The target is the co-chaperone DjlA N-terminal domain-containing protein from Roseateles.

Target sequence: MRSYAVNSPEAVNRLLALAALADGHVSKVELEALEAAGAEATGAPGAVMRGVLHGLCEDLMMADPLHWDGIIRLDSETLGTLFDEVQDPELRMSALRLGLRVAHADQHLHEAESQLLLDAMSRWGMLDQEPSPAKS

Starting binder sequence: PSEEFRQLVRRKLSEFLAAPSPESQQETVDYFETLSPAEQAEFRKITKRRIEATGSTRHRILGVELLVALVGVWMKQQLARERAAQ

Modelled complex:
């Protein structure tokens, strides 16, 4: 799995792509929603999402070339690394909101997509956050 | 937060899951928005526990949708508080 710079458009677009591809099925509607979501989240052109999708497919092929079926299978350590590449609070919130929207693009949220969003919120400390700190 | 508050939250979540709609989700989110940061933290924890404990795929999905909305409200308020403190 290649590395992207922290808070880069590529890192954010990859999380959105995982939300759309979590069940291994990609429709034309999901691809259109995905490119729009990536542009909204990052301000980067839609070509960034297409490059991210190609890179993700390459990375998954290199990890398991004999089981090339398009289904994304990432262990929790690898997923944690991808979540950590997005650290800015506003980008994190955009990724969750737009990931949910992309996952709903075909009018169905599936258990795999729901689990990905839950894992992101857990990794980012959004579910057991202590009261607002008085100081840094 | 009090045990009475935790029981209220569990009841609100059960009511939402029993009759889910965009309107009932928004009613739950609106209530959440009125809560203190400590109460919001407890609400998110209880919601996470409900999602993890349910055997219902439908309730898990609805719970995650709700939780994303709650986190969104909390994050907006957290960012506004941080901006005001500067």
């Amino acid at each position: 799995m290649r590395s992207y710079a922290v808070n880069s458009p590529e890192a954010v677009n990859r999380l959105l792509a995982l939300a759309a591809l979590a069940d291994g099925h990609v429709s034309k509607v999901e691809l259109e929603a995905l490119e729009a979501a990536g542009a909204e989240a990052t301000g980067a052109p839609g070509a960034v999402m297409r490059g991210v999708l190609h890179g993700l497919c390459e990375d998954l092929m290199m990890a398991d070339p004999l089981h090339w079926d398009g289904i994304i299978r990432l262990d929790s350590e690898t997923l944690g690394t991808l979540f950590d590449e997005v650290q800015d609070p506003e980008l994190r919130m955009s990724a969750l909101r737009l990931g949910l929207r992309v996952a709903h693009a075909d009018q169905h949220l599936h258990e795999a997509e729901s689990q990905l969003l839950l894992d992101a919120m857990s990794r980012w400390g959004m579910l057991d956050q202590e009261p607002s700190p008085a100081k840094s | 937060p009090s045990e009475e508050f935790r029981q209220l939250v569990r009841r609100k979540l059960s009511e939402f899951l029993a009759a889910p709609s965009p309107e009932s989700q928004q009613e739950t989110v609106d209530y959440f928005e009125t809560l203190s940061p400590a109460e919001q933290a407890e609400f998110r924890k209880i919601t996470k526990r409900r999602i993890e404990a349910t055997g219902s795929t439908r309730h898990r999905i609805l719970g995650v949708e709700l939780l994303v909305a709650l986190v969104g409200v909390w994050m907006k308020q957290q960012l506004a508080r941080e901006r005001a403190a500067q």

Every structure and effect described here comes from computational prediction, and none has been measured.

The first mutant replaces P with L at position 37 of the binder, and its predicted binding is on par with that of the starting design. Position 37 lies in the binder's third helix, where neither side chain makes a lasting contact with the target, so the larger hydrophobic group seems to have nothing to bury against. The starting design remains the template, the best design so far and the one on which the next mutant is built.

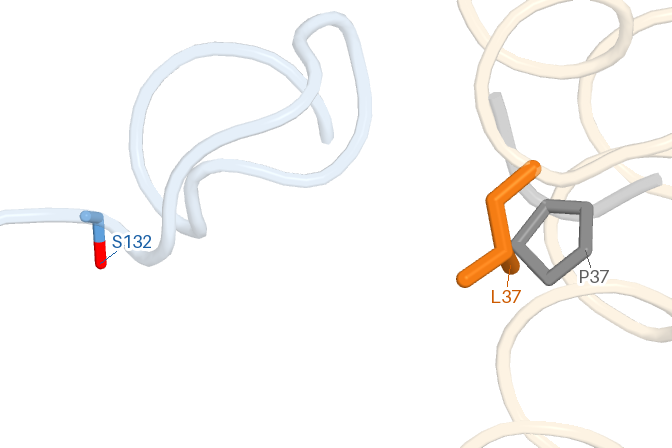
P to L at binder position 37 near target S132, with the old side chain in gray, the new one in orange and the target in blue. Dashes in these pictures mark polar contacts in a single prediction; a bond that most other predictions lack is treated as absent in the text.

Following K to I at position 48 and G to K at position 72, the binder is predicted to bind far less tightly. In the template, K48 of the third helix rests against target L127, and G72 of the fourth helix only grazes target M93. The mutant cannot be placed on the target with confidence, so there are no new contacts to read. Either replacement could be responsible, and neither is kept.

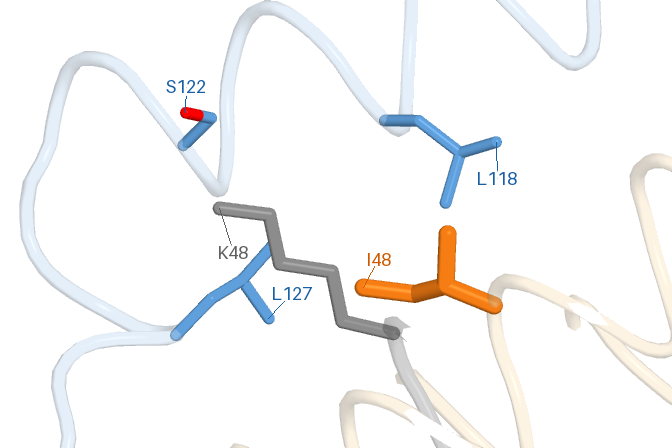
K to I at binder position 48, with target L118, S122 and L127.

With I to F at position 51 and L to E at position 79, predicted binding falls short of the template's. Binder I51 brushes target L118, whereas F51 finds no regular partner. In the fourth helix, L79 lies against target E90, and E79 brings a negative charge close to that same acidic residue. Repulsion is a plausible cost, although its share cannot be separated from the change at position 51. The template stands.

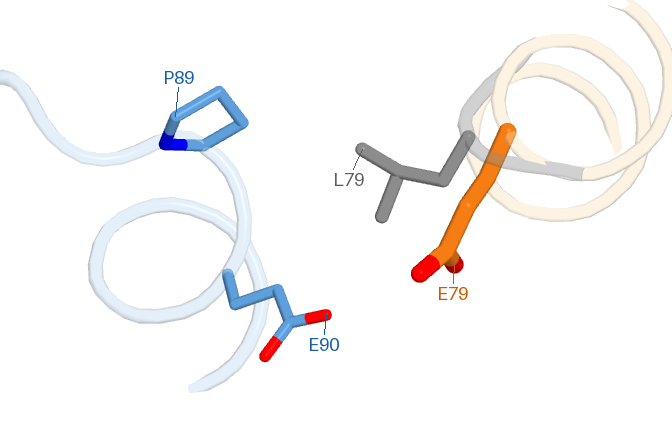
L to E at binder position 79, with target P89 and E90.

Under R to H at position 44, predicted affinity moves sharply downward. R44, in the third helix, forms a hydrogen bond to the backbone of target M126, and H44 does too. Further away, binder T57 loses its hold on target E111. The local contacts do not explain so large a drop, though the shorter, mostly neutral histidine may be a poor substitute for arginine beside a loop that carries target D128 and E130. R44 stays.

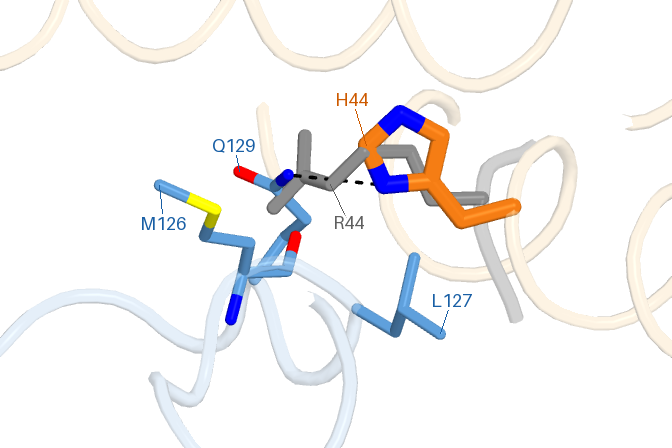
R to H at binder position 44, with target M126, L127 and Q129.

Q to W at position 78 appears, in the prediction, to improve binding. Q78 sits in the fourth helix without a regular target partner, while W78 lies against target P89 and P131. Proline rings make good surfaces for a flat aromatic group, and the tryptophan probably helps by covering both. Binder R44 also gains a hydrogen bond to the backbone of target D128, while the T57 contacts with target E111 disappear. This mutant becomes the template.

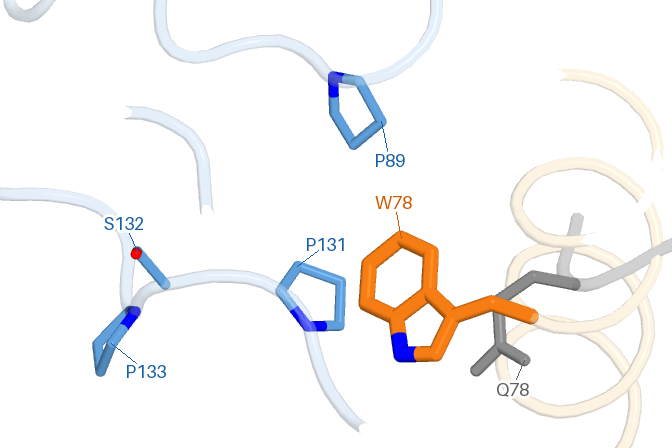
Q to W at binder position 78, with target P89, P131, S132 and P133.

Predicted affinity for the mutant with K to E at position 48 goes down steeply. In the current template, binder K48 lies across target L118 and L127, but E48 reaches only L127. Lysine offers a long hydrocarbon stem with a positive tip. Glutamate shortens the stem and reverses the charge near an acidic target loop, and both differences may matter. The replacement is dropped.

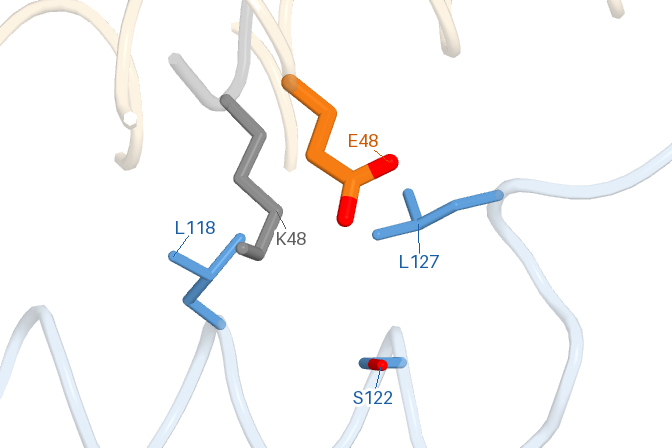
K to E at binder position 48, with target L118, S122 and L127.

The next mutant combines A to N at position 38 with L to R at position 67, and its predicted binding is much weaker than the template's. Binder A38 is at the margin, just reaching target Q129, whereas L67 in the fourth helix sits against target M121. No reliable bound arrangement emerges for the mutant. Forcing a long, charged side chain into a hydrophobic site is the likelier problem, but the pair leaves this unproven. The template is unchanged.

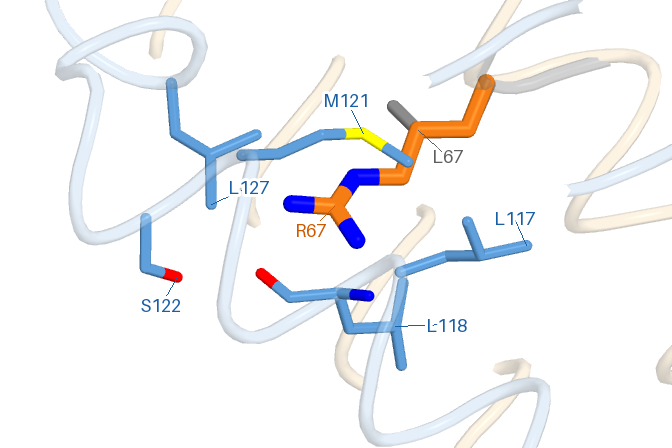
L to R at binder position 67, overlaid on the template's pose, with target L117, L118, M121, S122 and L127.

Following R to K at position 60, the binder is expected to bind less tightly. R60, in the fourth helix, touches target E111 and S114. K60 forms a salt bridge with E111 and a hydrogen bond to target Q115, which looks favorable in isolation. Meanwhile, binder A41, K45 and K48 lose contacts with target D128, L127 and L118, respectively. New polar bonds need not improve the interface as a whole, and the losses along the third helix may outweigh them here. R60 is retained.

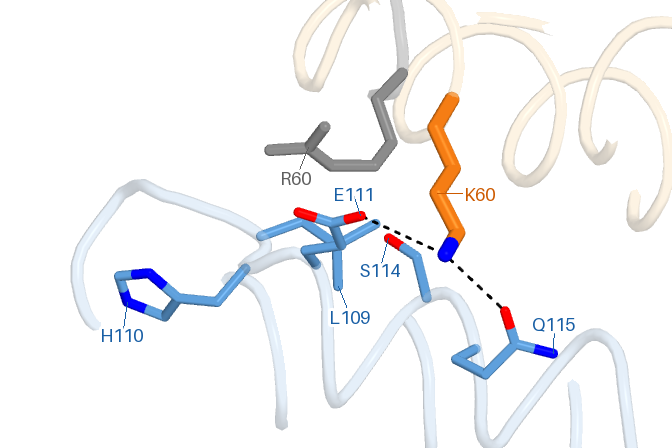
R to K at binder position 60, with target L109, H110, E111, S114 and Q115.

With K to D at position 45 and M to S at position 75, the mutant underperforms the template in predicted binding. Binder K45 touches target L127 and forms a salt bridge with D128, and D45 does neither. Binder M75 spans target P89, M93 and M126, while the small, polar S75 reaches only M93. The binder also shifts on the target. Both a charge pair and hydrophobic coverage are lost, and either could account for the decline. Neither replacement is carried forward.

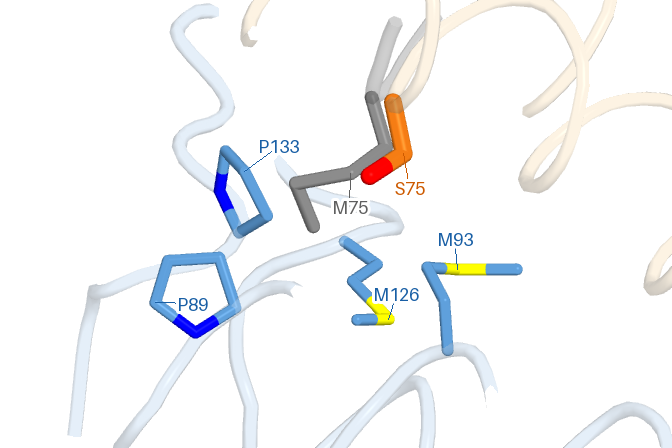
M to S at binder position 75, with target P89, M93, M126 and P133.

Under R to W at position 44 and K to W at position 48, modelled affinity drops a long way. In the template, these binder residues hold the target's loop: R44 bonds to the backbone of M126 and D128, both touch L127, and K48 also reaches L118. The model finds no convincing placement for the mutant. Bulky, uncharged rings presumably cannot stand in for long, flexible, basic side chains here, which agrees with the earlier single replacements at both positions. The template stays.

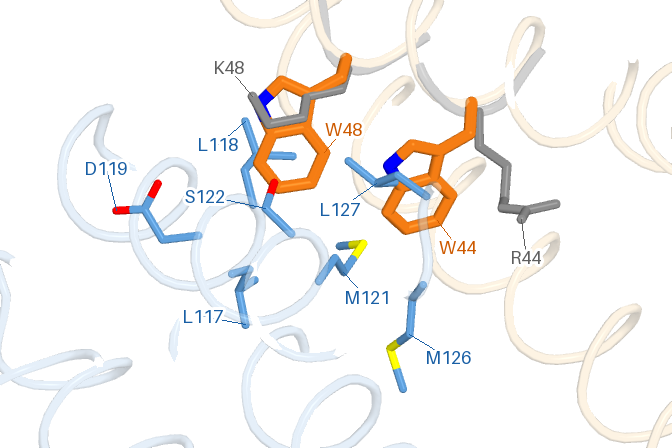
R to W at binder position 44 and K to W at position 48, overlaid on the template's pose, with target L117, L118, D119, M121, S122, M126 and L127.

P to A at position 37 appears to have no real effect on predicted binding. Binder P37 skims target Q129, and A37 settles against it, while binder V68 loses contact with target L100. Taken with the earlier leucine, this suggests a tolerant position at the rim of the interface. The template keeps its proline.

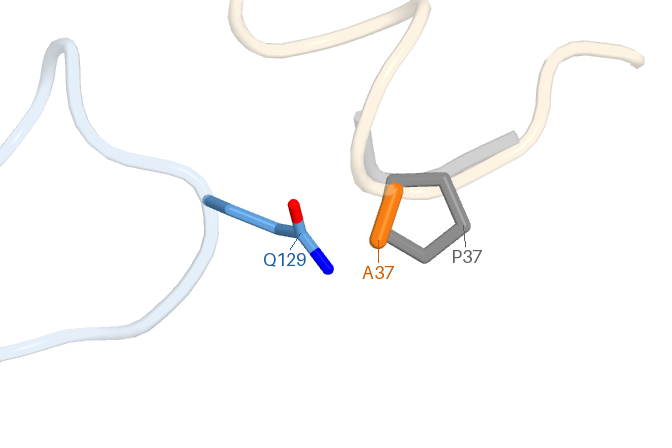
P to A at binder position 37, with target Q129.

Predicted affinity for the mutant with G to L at position 72 and W to F at position 74 goes up. Binder G72 hardly reaches target M93 and R97, whereas L72 rests against both, apparently filling space that glycine leaves empty. Binder W74 touches target M126, E130 and P131 and forms a hydrogen bond to the backbone of Q129. F74 gives up that bond and the M126 contact but lies along Q129, E130 and P131. Binder R60 also gains a salt bridge with target E111. The improvement belongs to the pair, and both replacements enter the template.

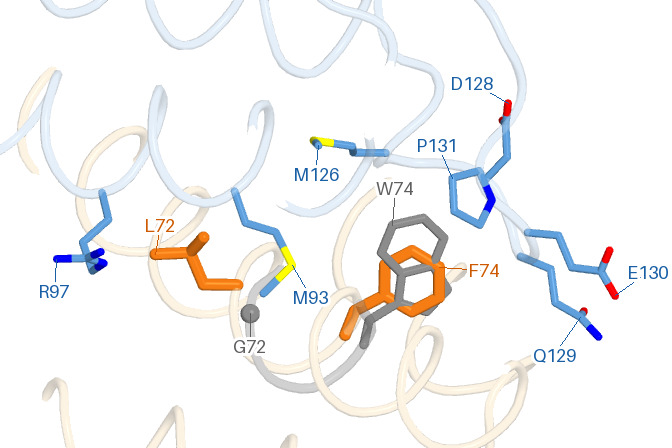
G to L at binder position 72 and W to F at position 74, with target M93, R97, M126, D128, Q129, E130 and P131.

The next mutant has F to W at position 74 and E to R at position 82, and its predicted binding is about level with the template's. The restored W74 contacts target M126 instead of Q129, E130 and P131. Binder E82 has no regular partner, and R82 only brushes target P89. Either aromatic residue thus seems acceptable at position 74. This hints that L72 supplied the preceding gain, although the added change at position 82 prevents a clean comparison. The template keeps F74 and E82.

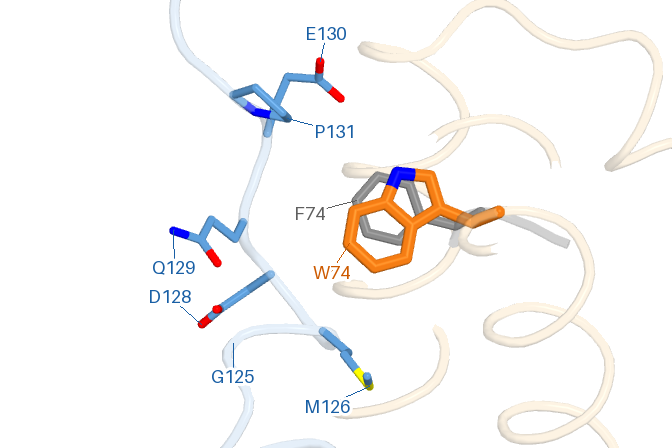
F to W at binder position 74, with target G125, M126, D128, Q129, E130 and P131.

Following R to K at position 60, now in the template with L72 and F74, the binder is predicted to bind about as tightly as before. Both side chains form a salt bridge with target E111, and lysine adds a hydrogen bond to target Q115. This time no contacts are lost elsewhere, which may be why a replacement that was costly earlier is now neutral. Its effect seems to depend on the rest of the binder, and R60 stays.

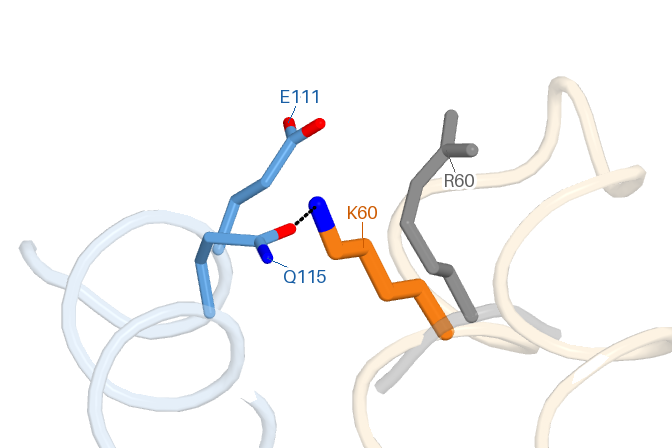
R to K at binder position 60, with target E111 and Q115.

With L to I at position 67 and M to S at position 75, predicted binding trails the template's. Binder I67 keeps leucine's contacts with target M121 and L127. S75 keeps target M93 but loses the M126 and P131 contacts that methionine makes. Serine has now featured in two mutants with weaker predicted binding, which points toward position 75, although it is never tested alone and isoleucine's branched shape could contribute. Both replacements are set aside.

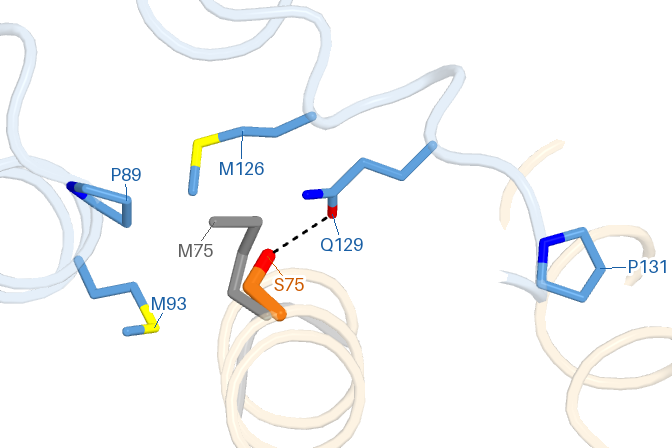
M to S at binder position 75, with target P89, M93, M126, Q129 and P131.

Under L to Y at position 67, predicted affinity falls heavily. Binder L67 fits against target M121 and L127, and with tyrosine there the model gives no trustworthy complex. The site probably has no room for a larger side chain with a polar end, a reading that also fits the earlier arginine mutant. L67 is kept.

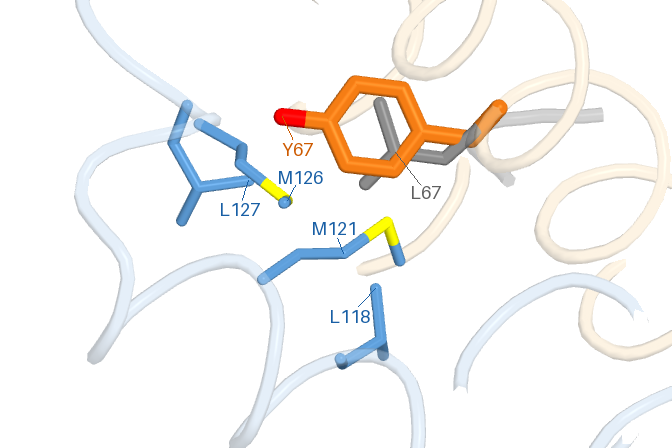
L to Y at binder position 67, with target L118, M121, M126 and L127.

The best design overall carries G to L at position 72, W to F at position 74 and Q to W at position 78. Its interface is modelled with confidence, and its predicted binding is far stronger than that of the starting design.

Final binder sequence: PSEEFRQLVRRKLSEFLAAPSPESQQETVDYFETLSPAEQAEFRKITKRRIEATGSTRHRILGVELLVALVLVFMKQWLARERAAQ

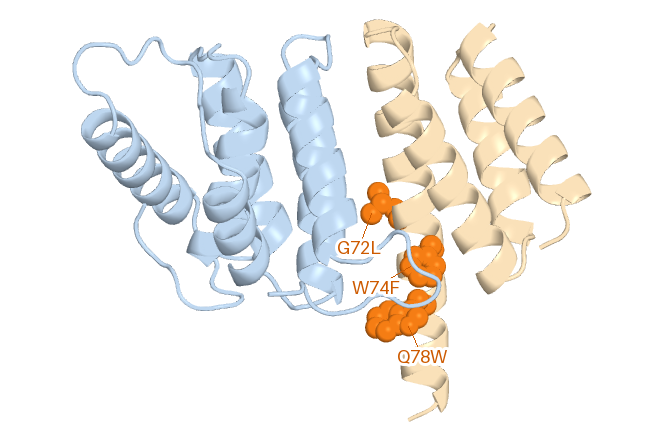
The whole final complex, with the target in pale blue, the binder in pale orange and the side chains that differ from the start as orange spheres.

The predictions favor a binder whose fourth helix lays hydrophobic side chains along the target. Binder L67, V68 and V71 gather around target M121, with leucine the preferred residue among those tried at position 67. L72 and M75 supply longer nonpolar side chains at target M93. Position 74 seems to accept F or W against the target's loop, and tryptophan at position 78, lying against target P89 and P131, is the one replacement shown to help by itself.

Around this hydrophobic strip, the predictions favor long, basic side chains in the third helix: R44 for the backbone of target M126 and D128, and K48 across target L118 and L127. R60 pairs with target E111, with lysine an equal only in the later template. Binder E65 with target H104 and binder R83 with target E90 also contribute contacts, but are untested. Position 37 tolerates change without benefit.

The clearest things to avoid are histidine at position 44, glutamate at 48 and tyrosine at 67. The paired replacements also caution, less decisively, against tryptophan at 44 and 48, isoleucine at 48 with lysine at 72, arginine at 67, serine at 75, and acidic residues at 45 or 79, where they face the target's own D128 and E90.